# Side-chain changes in a nanobody against a DUF3107 family protein

The target is a DUF3107 family protein from an Actinomycetes bacterium.

Target sequence: MATKKSAETSRIEIRVSVTDSAREIVLESDTTRDEIIAAMNVAMNENSPLILTDHRGRQVIIPASKIGFVEITPPTERKVGFATL

Starting nanobody, numbered sequentially along the chain: QVQLVESGGGSVQPGGSLRLSCVVSGYTSSIAFIGWFRQVPGKGLEWVSGIFTSDGSPYYADSVKGRFTISQDNAKNTVYLQMNSLKPEDTAMYYCAAALKRGKVQARFDYWGKGTQVTVSS

Predicted structure:
């Protein structure tokens, strides 16, 4: 049985805390980490809102002053293991 | 490409009201979000309010929530900012800006108006 290495995901998880909310905004994105970092830099440096579109097309706006932290979780890296079994 | 022209600025006393207009022209179908920013001399830009052009969903910074109302009139390609209960700290140059339709994450506003002055003083 030939087992392919596990599927690589192109999606990353973006987790954004909002300073006066108990909940975090979590979305999966098929954009790149570099685009997220660039948007974060613009938001922080220009005091402009971060504008997000989730996988269902819902749009979310987070003012720069309300961004607590942003966590970018890369795709889970799997060891290339042939289960030659 | 896209042009934005603000109007409606002026001088009012504290507690007064003004309505700003942002007339949008050019390739307006490419716009995802129109925002209002303000700048006090010696300070950075502050985002005030914005609206998604697709469904008219409005958003506000905490500093203006409850006092300002953003709306759009698609027939006129115009976005309005109704500013009520104005305070001296609302004194600033107000800019309208448009963010184009992009991928899933953005913060860049691609087109900016030249601004309209709002002055609130006794």
């Amino acid at each position: 049985m030939a087992t392919k290495k596990s599927a690589e995901t192109s999606r990353i998880e973006i987790r954004v805390s909002v300073t006066d909310s108990a909940r975090e905004i979590v979305l999966e994105s098929d954009t790149t980490r570099d685009e997220i970092i660039a948007a974060m830099n613009v938001a922080m440096n220009e005091n402009s809102p971060l504008i997000l579109t989730d996988h269902r097309g819902r749009q979310v706006i987070i003012p720069a002053s309300k961004i607590g932290f942003v966590e970018i979780t890369p795709p889970t890296e799997r060891k290339v293991g042939f289960a030659t079994l | 490409q896209v042009q934005l022209v603000e109007s409606g600025g002026g001088s009012v006393q504290p507690g007064g009201s003004l309505r700003l207009s942002c007339v949008v022209s050019g390739y307006t179908s490419s716009i995802a979000f129109i925002g209002w920013f303000r700048q006090v001399p010696g300070k950075g830009l502050e985002w005030v309010s914005g609206i998604f052009t697709s469904d008219g969903s409005p958003y506000y910074a905490d500093s203006v929530k409850g006092r300002f109302t953003i709306s759009q009139d698609n027939a006129k390609n115009t976005v309005y900012l109704q500013m009520n209960s104005l305070k001296p700290e609302d004194t600033a140059m107000y800019y309208c800006a448009a963010a184009l339709k992009r991928g899933k994450v953005q913060a860049r506003f691609d087109y900016w108006g030249k601004g309209t002055q709002v002055t609130v003083s006794s």

All structures and effects on binding below come from a structure prediction model and are presumably reasonable estimates, but none has been measured.

## CDR2, CDR3 and the target's strands and loops

The first round makes the change Y59M in the binder's CDR2, where the tyrosine rests against target I61. Computed binding goes down, and the model cannot place the methionine variant on the target with confidence. A flat, rigid ring may cover the isoleucine better than a flexible chain does. The starting design is kept.

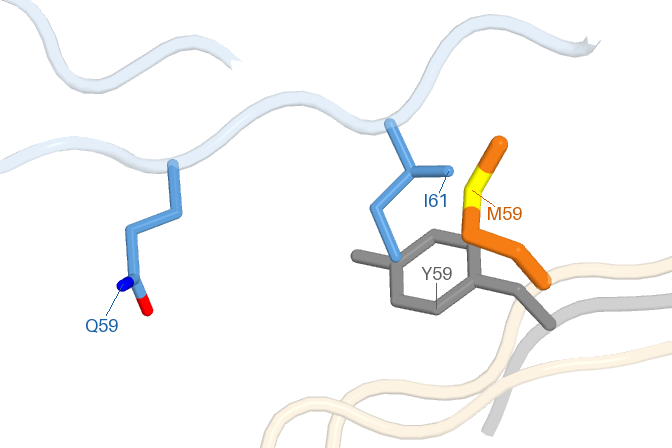
Y59M beside target Q59 and I61, with the old side chain in gray, the new one in orange and target residues in blue. Here and below, any dashes link polar atoms that lie close in one sampled model; the text follows the consensus of the predictions, so the two can differ.

Round 2 reverses a charge in CDR3 with K104E. The lysine forms a salt bridge with target D30, lies against target T53 and shares a backbone hydrogen bond with that threonine. The calculation favors the change. Glutamate keeps the backbone bond, packs against target S29, T53 and D54, and hydrogen-bonds to S29 and to the backbones of D30 and H55. These bonds apparently outweigh the lost salt bridge, the like charge of D30 nearby and the loss of a bond between binder A107 and target S48. The E104 variant becomes the best design so far.

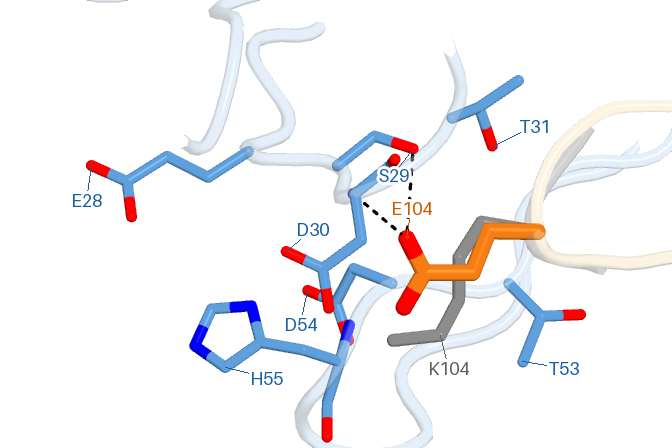
K104E among target S29, D30, T53, D54 and H55.

Next comes F109L, farther along CDR3, where the phenylalanine lies across target S48, P49 and I51. This is predicted to diminish binding greatly, and no reliable bound arrangement emerges. Leucine is also hydrophobic, but probably lacks the breadth to cover this patch. F109 stays.

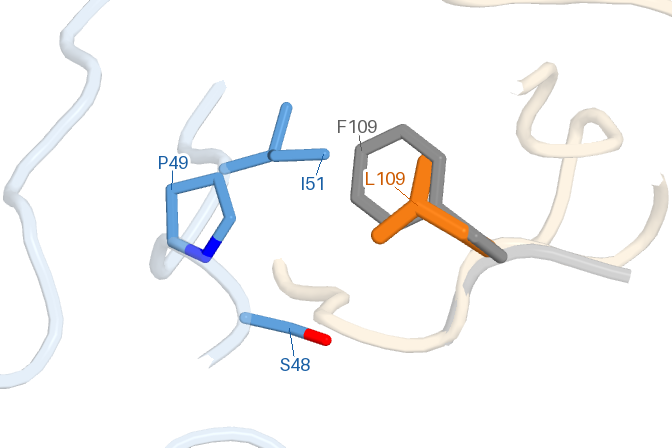
F109L next to target S48, P49 and I51.

In round 4, E104Q removes the charge from the binder glutamate that bonds to target S29 and the backbones of D30 and H55. Computed binding is about the same. Glutamine still bonds to S29 and the D30 backbone, and reaches the backbone of T53 in place of H55. Length and hydrogen bonding therefore seem to matter more here than negative charge. With no clear gain, E104 remains.

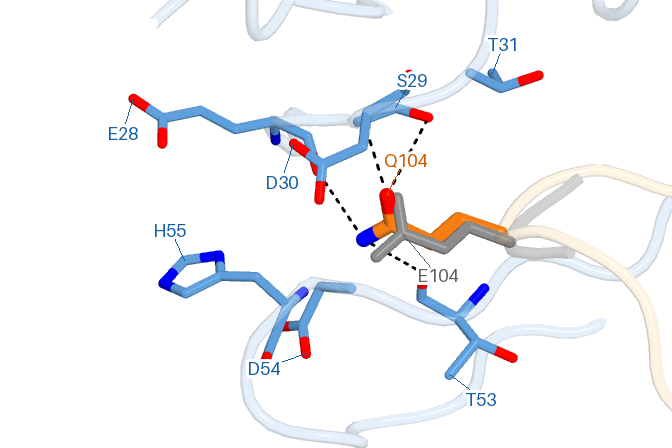
E104Q with target S29, D30, T53 and H55.

F109Y adds a hydroxyl to the binder ring that covers target S48, P49 and I51. The variant is far inferior by the score, and its position on the target is uncertain. The hydroxyl may lack room, or may be buried without a partner. Together with the leucine result, this suggests a site that selects for both size and nonpolar character, and phenylalanine is retained.

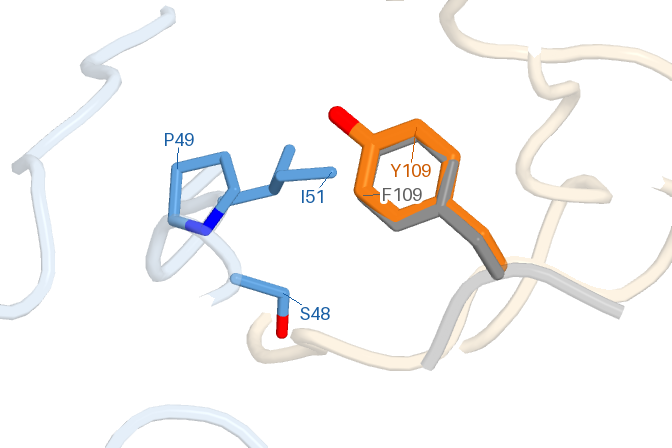
F109Y beside target S48, P49 and I51.

## Around target I51 and Q59

Round 6 introduces A32F in CDR1, at an alanine with no consistent contact with the target. Computed binding goes up. The new ring settles on target I51, while binder Q106 stops packing there and binder K101 gains a hydrogen bond to target T53. Covering a hydrophobic strand residue with an aromatic ring is the likely benefit, perhaps helped by the new bond. F32 is carried forward along with E104.

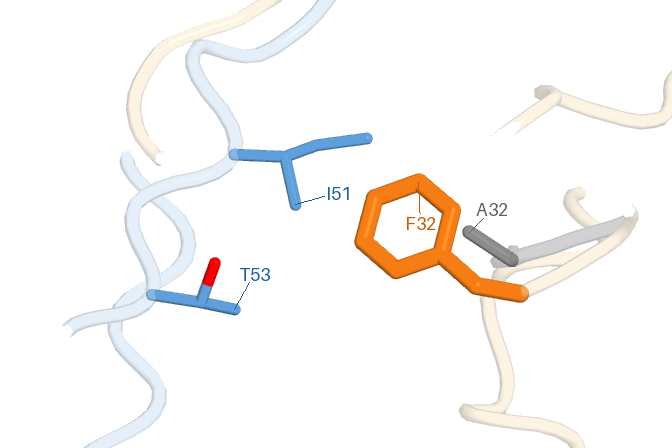
A32F near target I51 and T53.

Q106M alters a CDR3 residue whose only steady contact is now a backbone-to-backbone hydrogen bond with target I51. The calculation strongly disfavors it. Methionine keeps that bond and even adds packing on I51, so the contacts do not explain the drop. Glutamine stays.

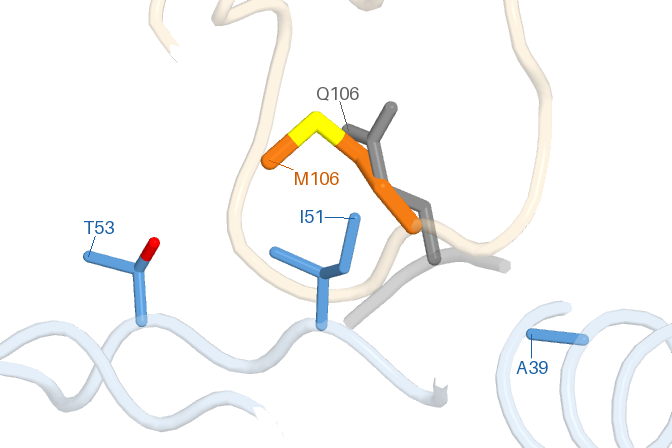
Q106M with target A39, I51 and T53.

In CDR2, S57A removes the hydroxyl from a serine that only grazes target Q59. The predicted effect on binding is negligible. Alanine brushes Q59 just as lightly, which suggests that the hydroxyl contributes little at this stage. The best design so far keeps S57.

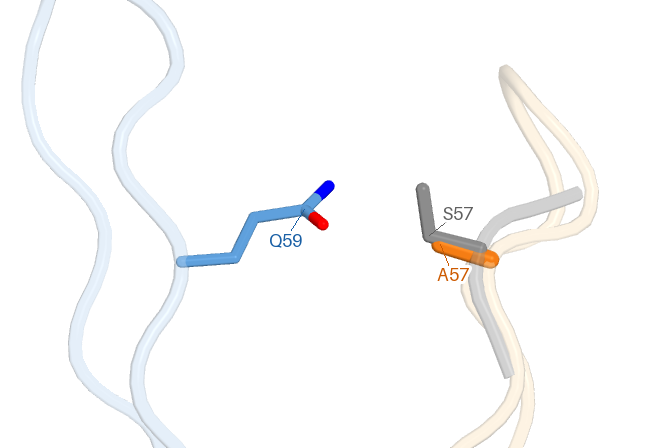
S57A beside target Q59.

## CDR3 between the target's loops and helix

Round 9 tests E104L. By now the binder glutamate bonds to target S29 and the backbones of D30 and H55, and its own backbone bonds to T31 and T53. The change is predicted to diminish binding. Leucine packs on target D30, T31 and T53, but of those bonds keeps only the one to T53. Binder K101 loses its bond to T53, binder F109 shifts from target I51 toward S48, and binder V105 gains contact with target E35. Nonpolar packing seems a poor substitute for hydrogen bonds here, and E104 is kept.

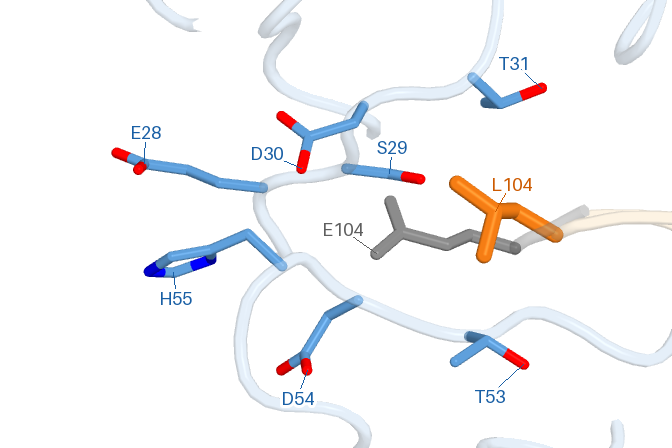
E104L among target S29, D30, T31, T53 and H55.

E104S puts a short polar side chain in place of the glutamate that spans target S29 to H55. Computed binding goes down. Serine touches target S29 and T31 and bonds to the T53 backbone, but the bonds to S29, D30 and H55 disappear, as does the one from binder K101. Serine is probably too short to bridge the site, so the glutamate remains.

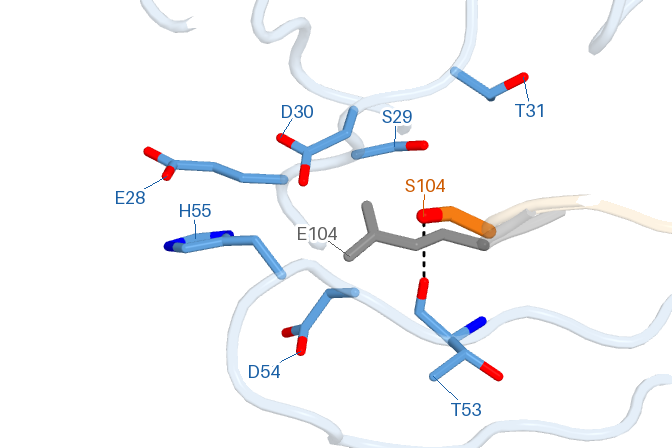
E104S with target S29, D30, T31, T53 and H55.

Round 11 makes the change A107R in CDR3. The alanine nestles against target V42 and A43 in the helix and L50 in a strand, and its backbone is again bonded to target S48. The calculation disfavors arginine by a wide margin and finds no dependable way to dock the variant. A long, charged side chain presumably cannot fit a nonpolar recess suited to a methyl group. A107 is retained.

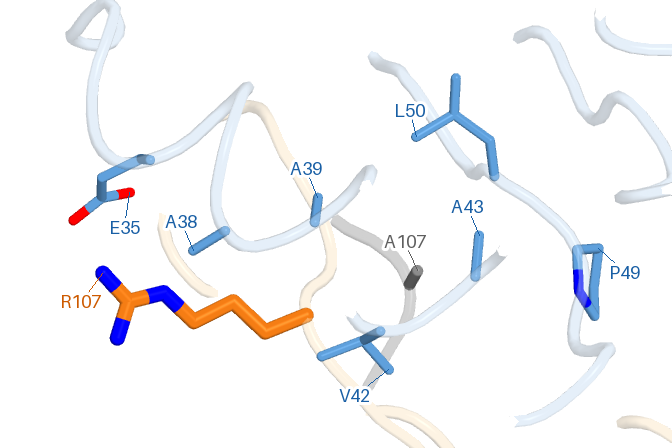
A107R against target A39, V42, A43 and L50.

With E104I, a branched hydrocarbon replaces the binder's carboxylate contacts to target S29, D30 and H55. The result is far inferior by the score. Isoleucine packs on target S29, D30, T31 and T53, but only the backbone bond to T53 survives. Like leucine, it offers no side-chain hydrogen bonds, and its branch close to the backbone may also strain the loop. The change is dropped.

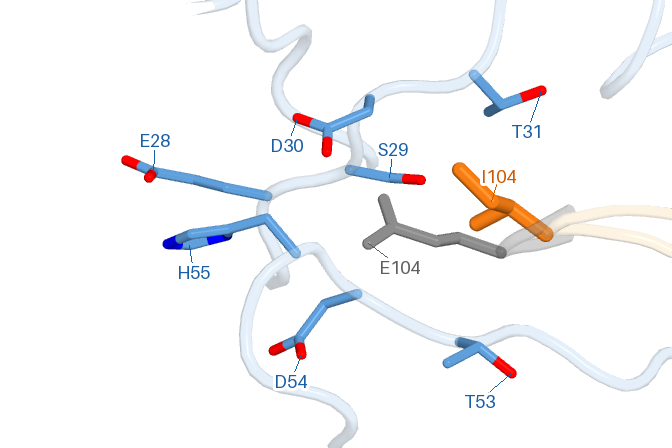
E104I among target S29, D30, T31 and T53.

E104N exchanges the same glutamate, with its bonds to target S29, D30 and H55, for an amide one carbon shorter than glutamine. Computed binding goes down. Asparagine retains only its packing and backbone bond with target T53, and binder K101 loses its bond there. Since glutamine was tolerated in an earlier background, the likely shortcoming is reach. E104 stays.

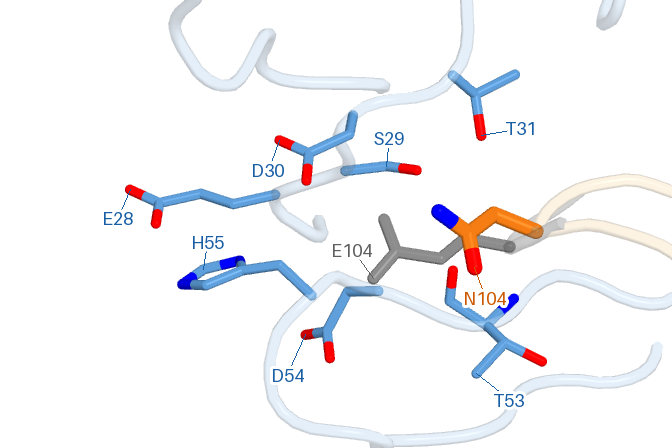
E104N with target S29, D30, T53 and H55.

## The face of the target's strands

Round 14 removes a CDR2 side chain with F52G. The phenylalanine covers target I51, T53, Q59 and I61, linking two strands. This is predicted to diminish binding. Glycine makes only a faint contact with Q59, on which binder F32 now also packs. Binder K101 loses its bond to target T53, and binder E104 loses target D54 and H55. The ring thus appears to support neighboring contacts as well as its own, and it is kept.

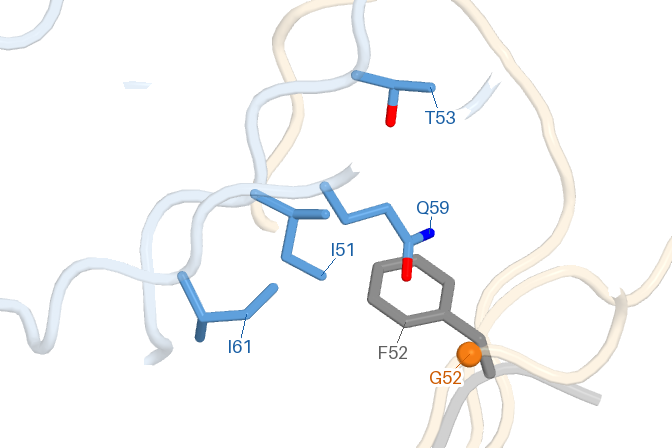
F52G over target I51, T53, Q59 and I61.

Q106Y brings an aromatic ring to the binder position that pairs with the backbone of target I51. Computed binding goes down sharply. Tyrosine keeps the pairing and packs on I51, but binder F37 loses contact with target S48 and binder K101 with target T53. Methionine also added packing here and fared much worse, so both may disturb a patch already covered by other binder residues, though the cause is uncertain. Q106 remains.

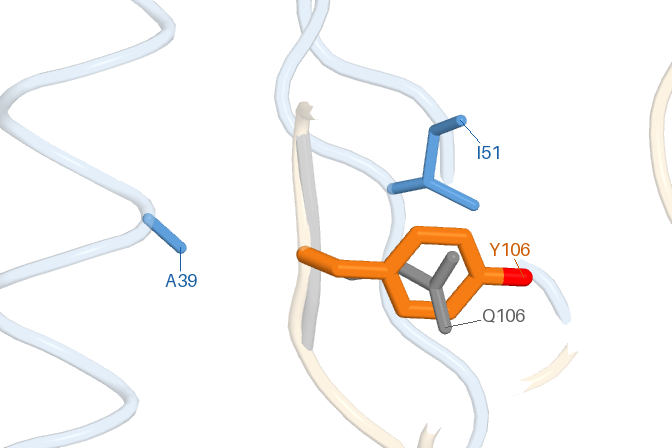
Q106Y near target A39 and I51.

S57P places proline at the CDR2 serine that lightly touches target Q59. It is disfavored by the calculation. Proline makes no lasting target contact, and binder E104 no longer sits close to the like charge of target D30. Because alanine was tolerated, proline's constraint on the loop backbone is a likelier cause than the missing hydroxyl. Serine is retained.

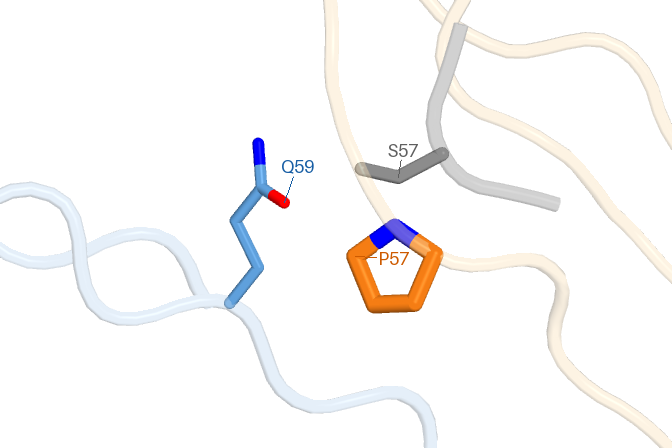
S57P beside target Q59.

In round 17, F52Q substitutes a polar chain for the binder ring spanning target I51, T53, Q59 and I61. The variant is far inferior by the score. Glutamine packs only on Q59, as binder F32 now also does, and the bond from binder K101 to target T53 is lost. Both replacements of F52 give up contact with the two isoleucines, and glutamine may additionally put a polar group in nonpolar surroundings. F52 stays.

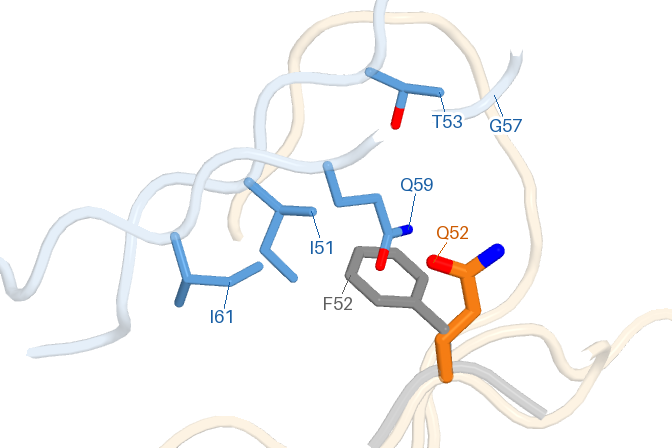
F52Q with target I51, T53, Q59 and I61.

## CDR3 near the start of the target's helix

G103H adds a side chain to a CDR3 glycine that makes only slight contact with target T53. It is predicted to boost binding. Histidine packs against target T31 and E35 and hydrogen-bonds to E35, while the backbone of binder V105 gains a bond to T31. The imidazole ring probably suits this polar surface because it can both pack and donate a hydrogen bond. H103 joins F32 and E104 in the best design so far.

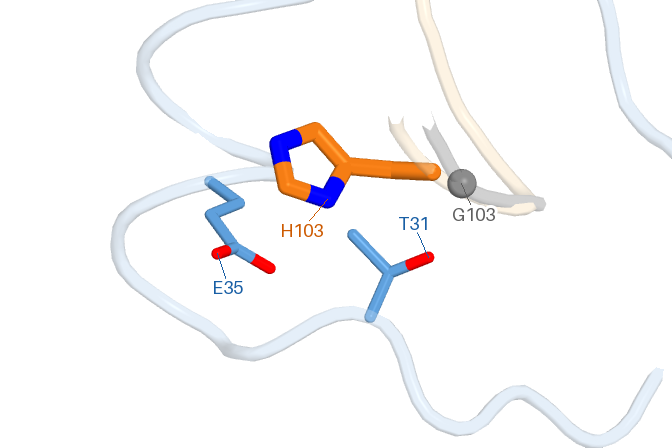
G103H next to target T31 and E35.

Round 19 applies E104I in this new setting, where the binder glutamate has a salt bridge with target R11 in addition to its bonds to S29, D30, T31, T53 and H55. Computed binding goes down steeply. Isoleucine packs on target D30 and T53 and keeps only the backbone bond to T53. Binder F52 and K101 lose their contacts with T53, and binder H103 loses its packing on target T31. The glutamate appears to hold this region together even with histidine beside it, and it is retained.

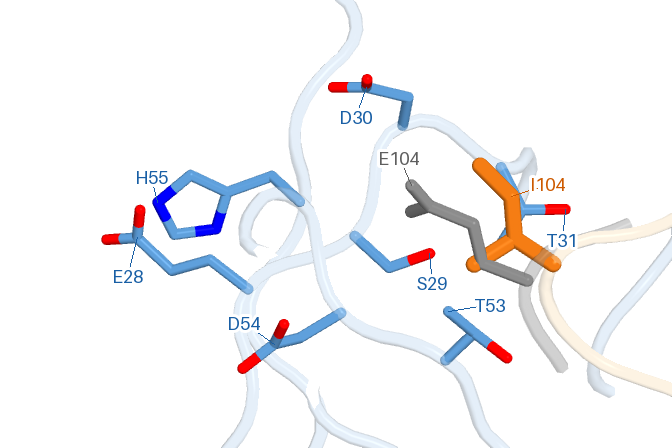
E104I beside H103, with target S29, D30, T31 and T53 drawn.

## What the target wants from a binder

The best design overall carries A32F, G103H and K104E. The calculation favors it greatly over the starting nanobody, with moderate confidence in the modelled interface.

Final sequence: QVQLVESGGGSVQPGGSLRLSCVVSGYTSSIFFIGWFRQVPGKGLEWVSGIFTSDGSPYYADSVKGRFTISQDNAKNTVYLQMNSLKPEDTAMYYCAAALKRHEVQARFDYWGKGTQVTVSS

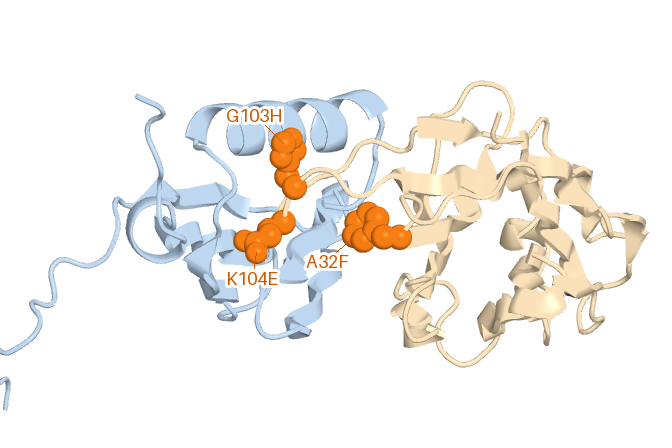
The final complex, with the target in pale blue, the binder in pale orange and the side chains that differ from the start as orange spheres.

The predictions favor aromatic cover over target P49, I51 and I61. Binder F32, F52, Y59 and F109 provide it, together with the untested F33, F37 and W47. Position 109 is especially selective, accepting neither leucine nor tyrosine in place of phenylalanine.

In CDR3, they favor backbone pairing with target I51 and T53, glutamine at binder position 106, and a small nonpolar residue at 107 facing target A39, V42, A43 and L50. Toward target S29, D30 and H55, position 104 needs a polar side chain with the reach of glutamate or glutamine. Histidine at 103 extends these polar contacts to target T31 and E35. Modelled salt bridges from binder D62 to target K66 and from binder R108 to target E46 are present but untested.

The calculations argue against removing the rings at binder positions 52 and 59, placing arginine at 107 or proline at 57, and using short or hydrophobic side chains at 104. They also disfavor methionine and tyrosine at 106, where added contact with the target comes with much weaker predicted binding.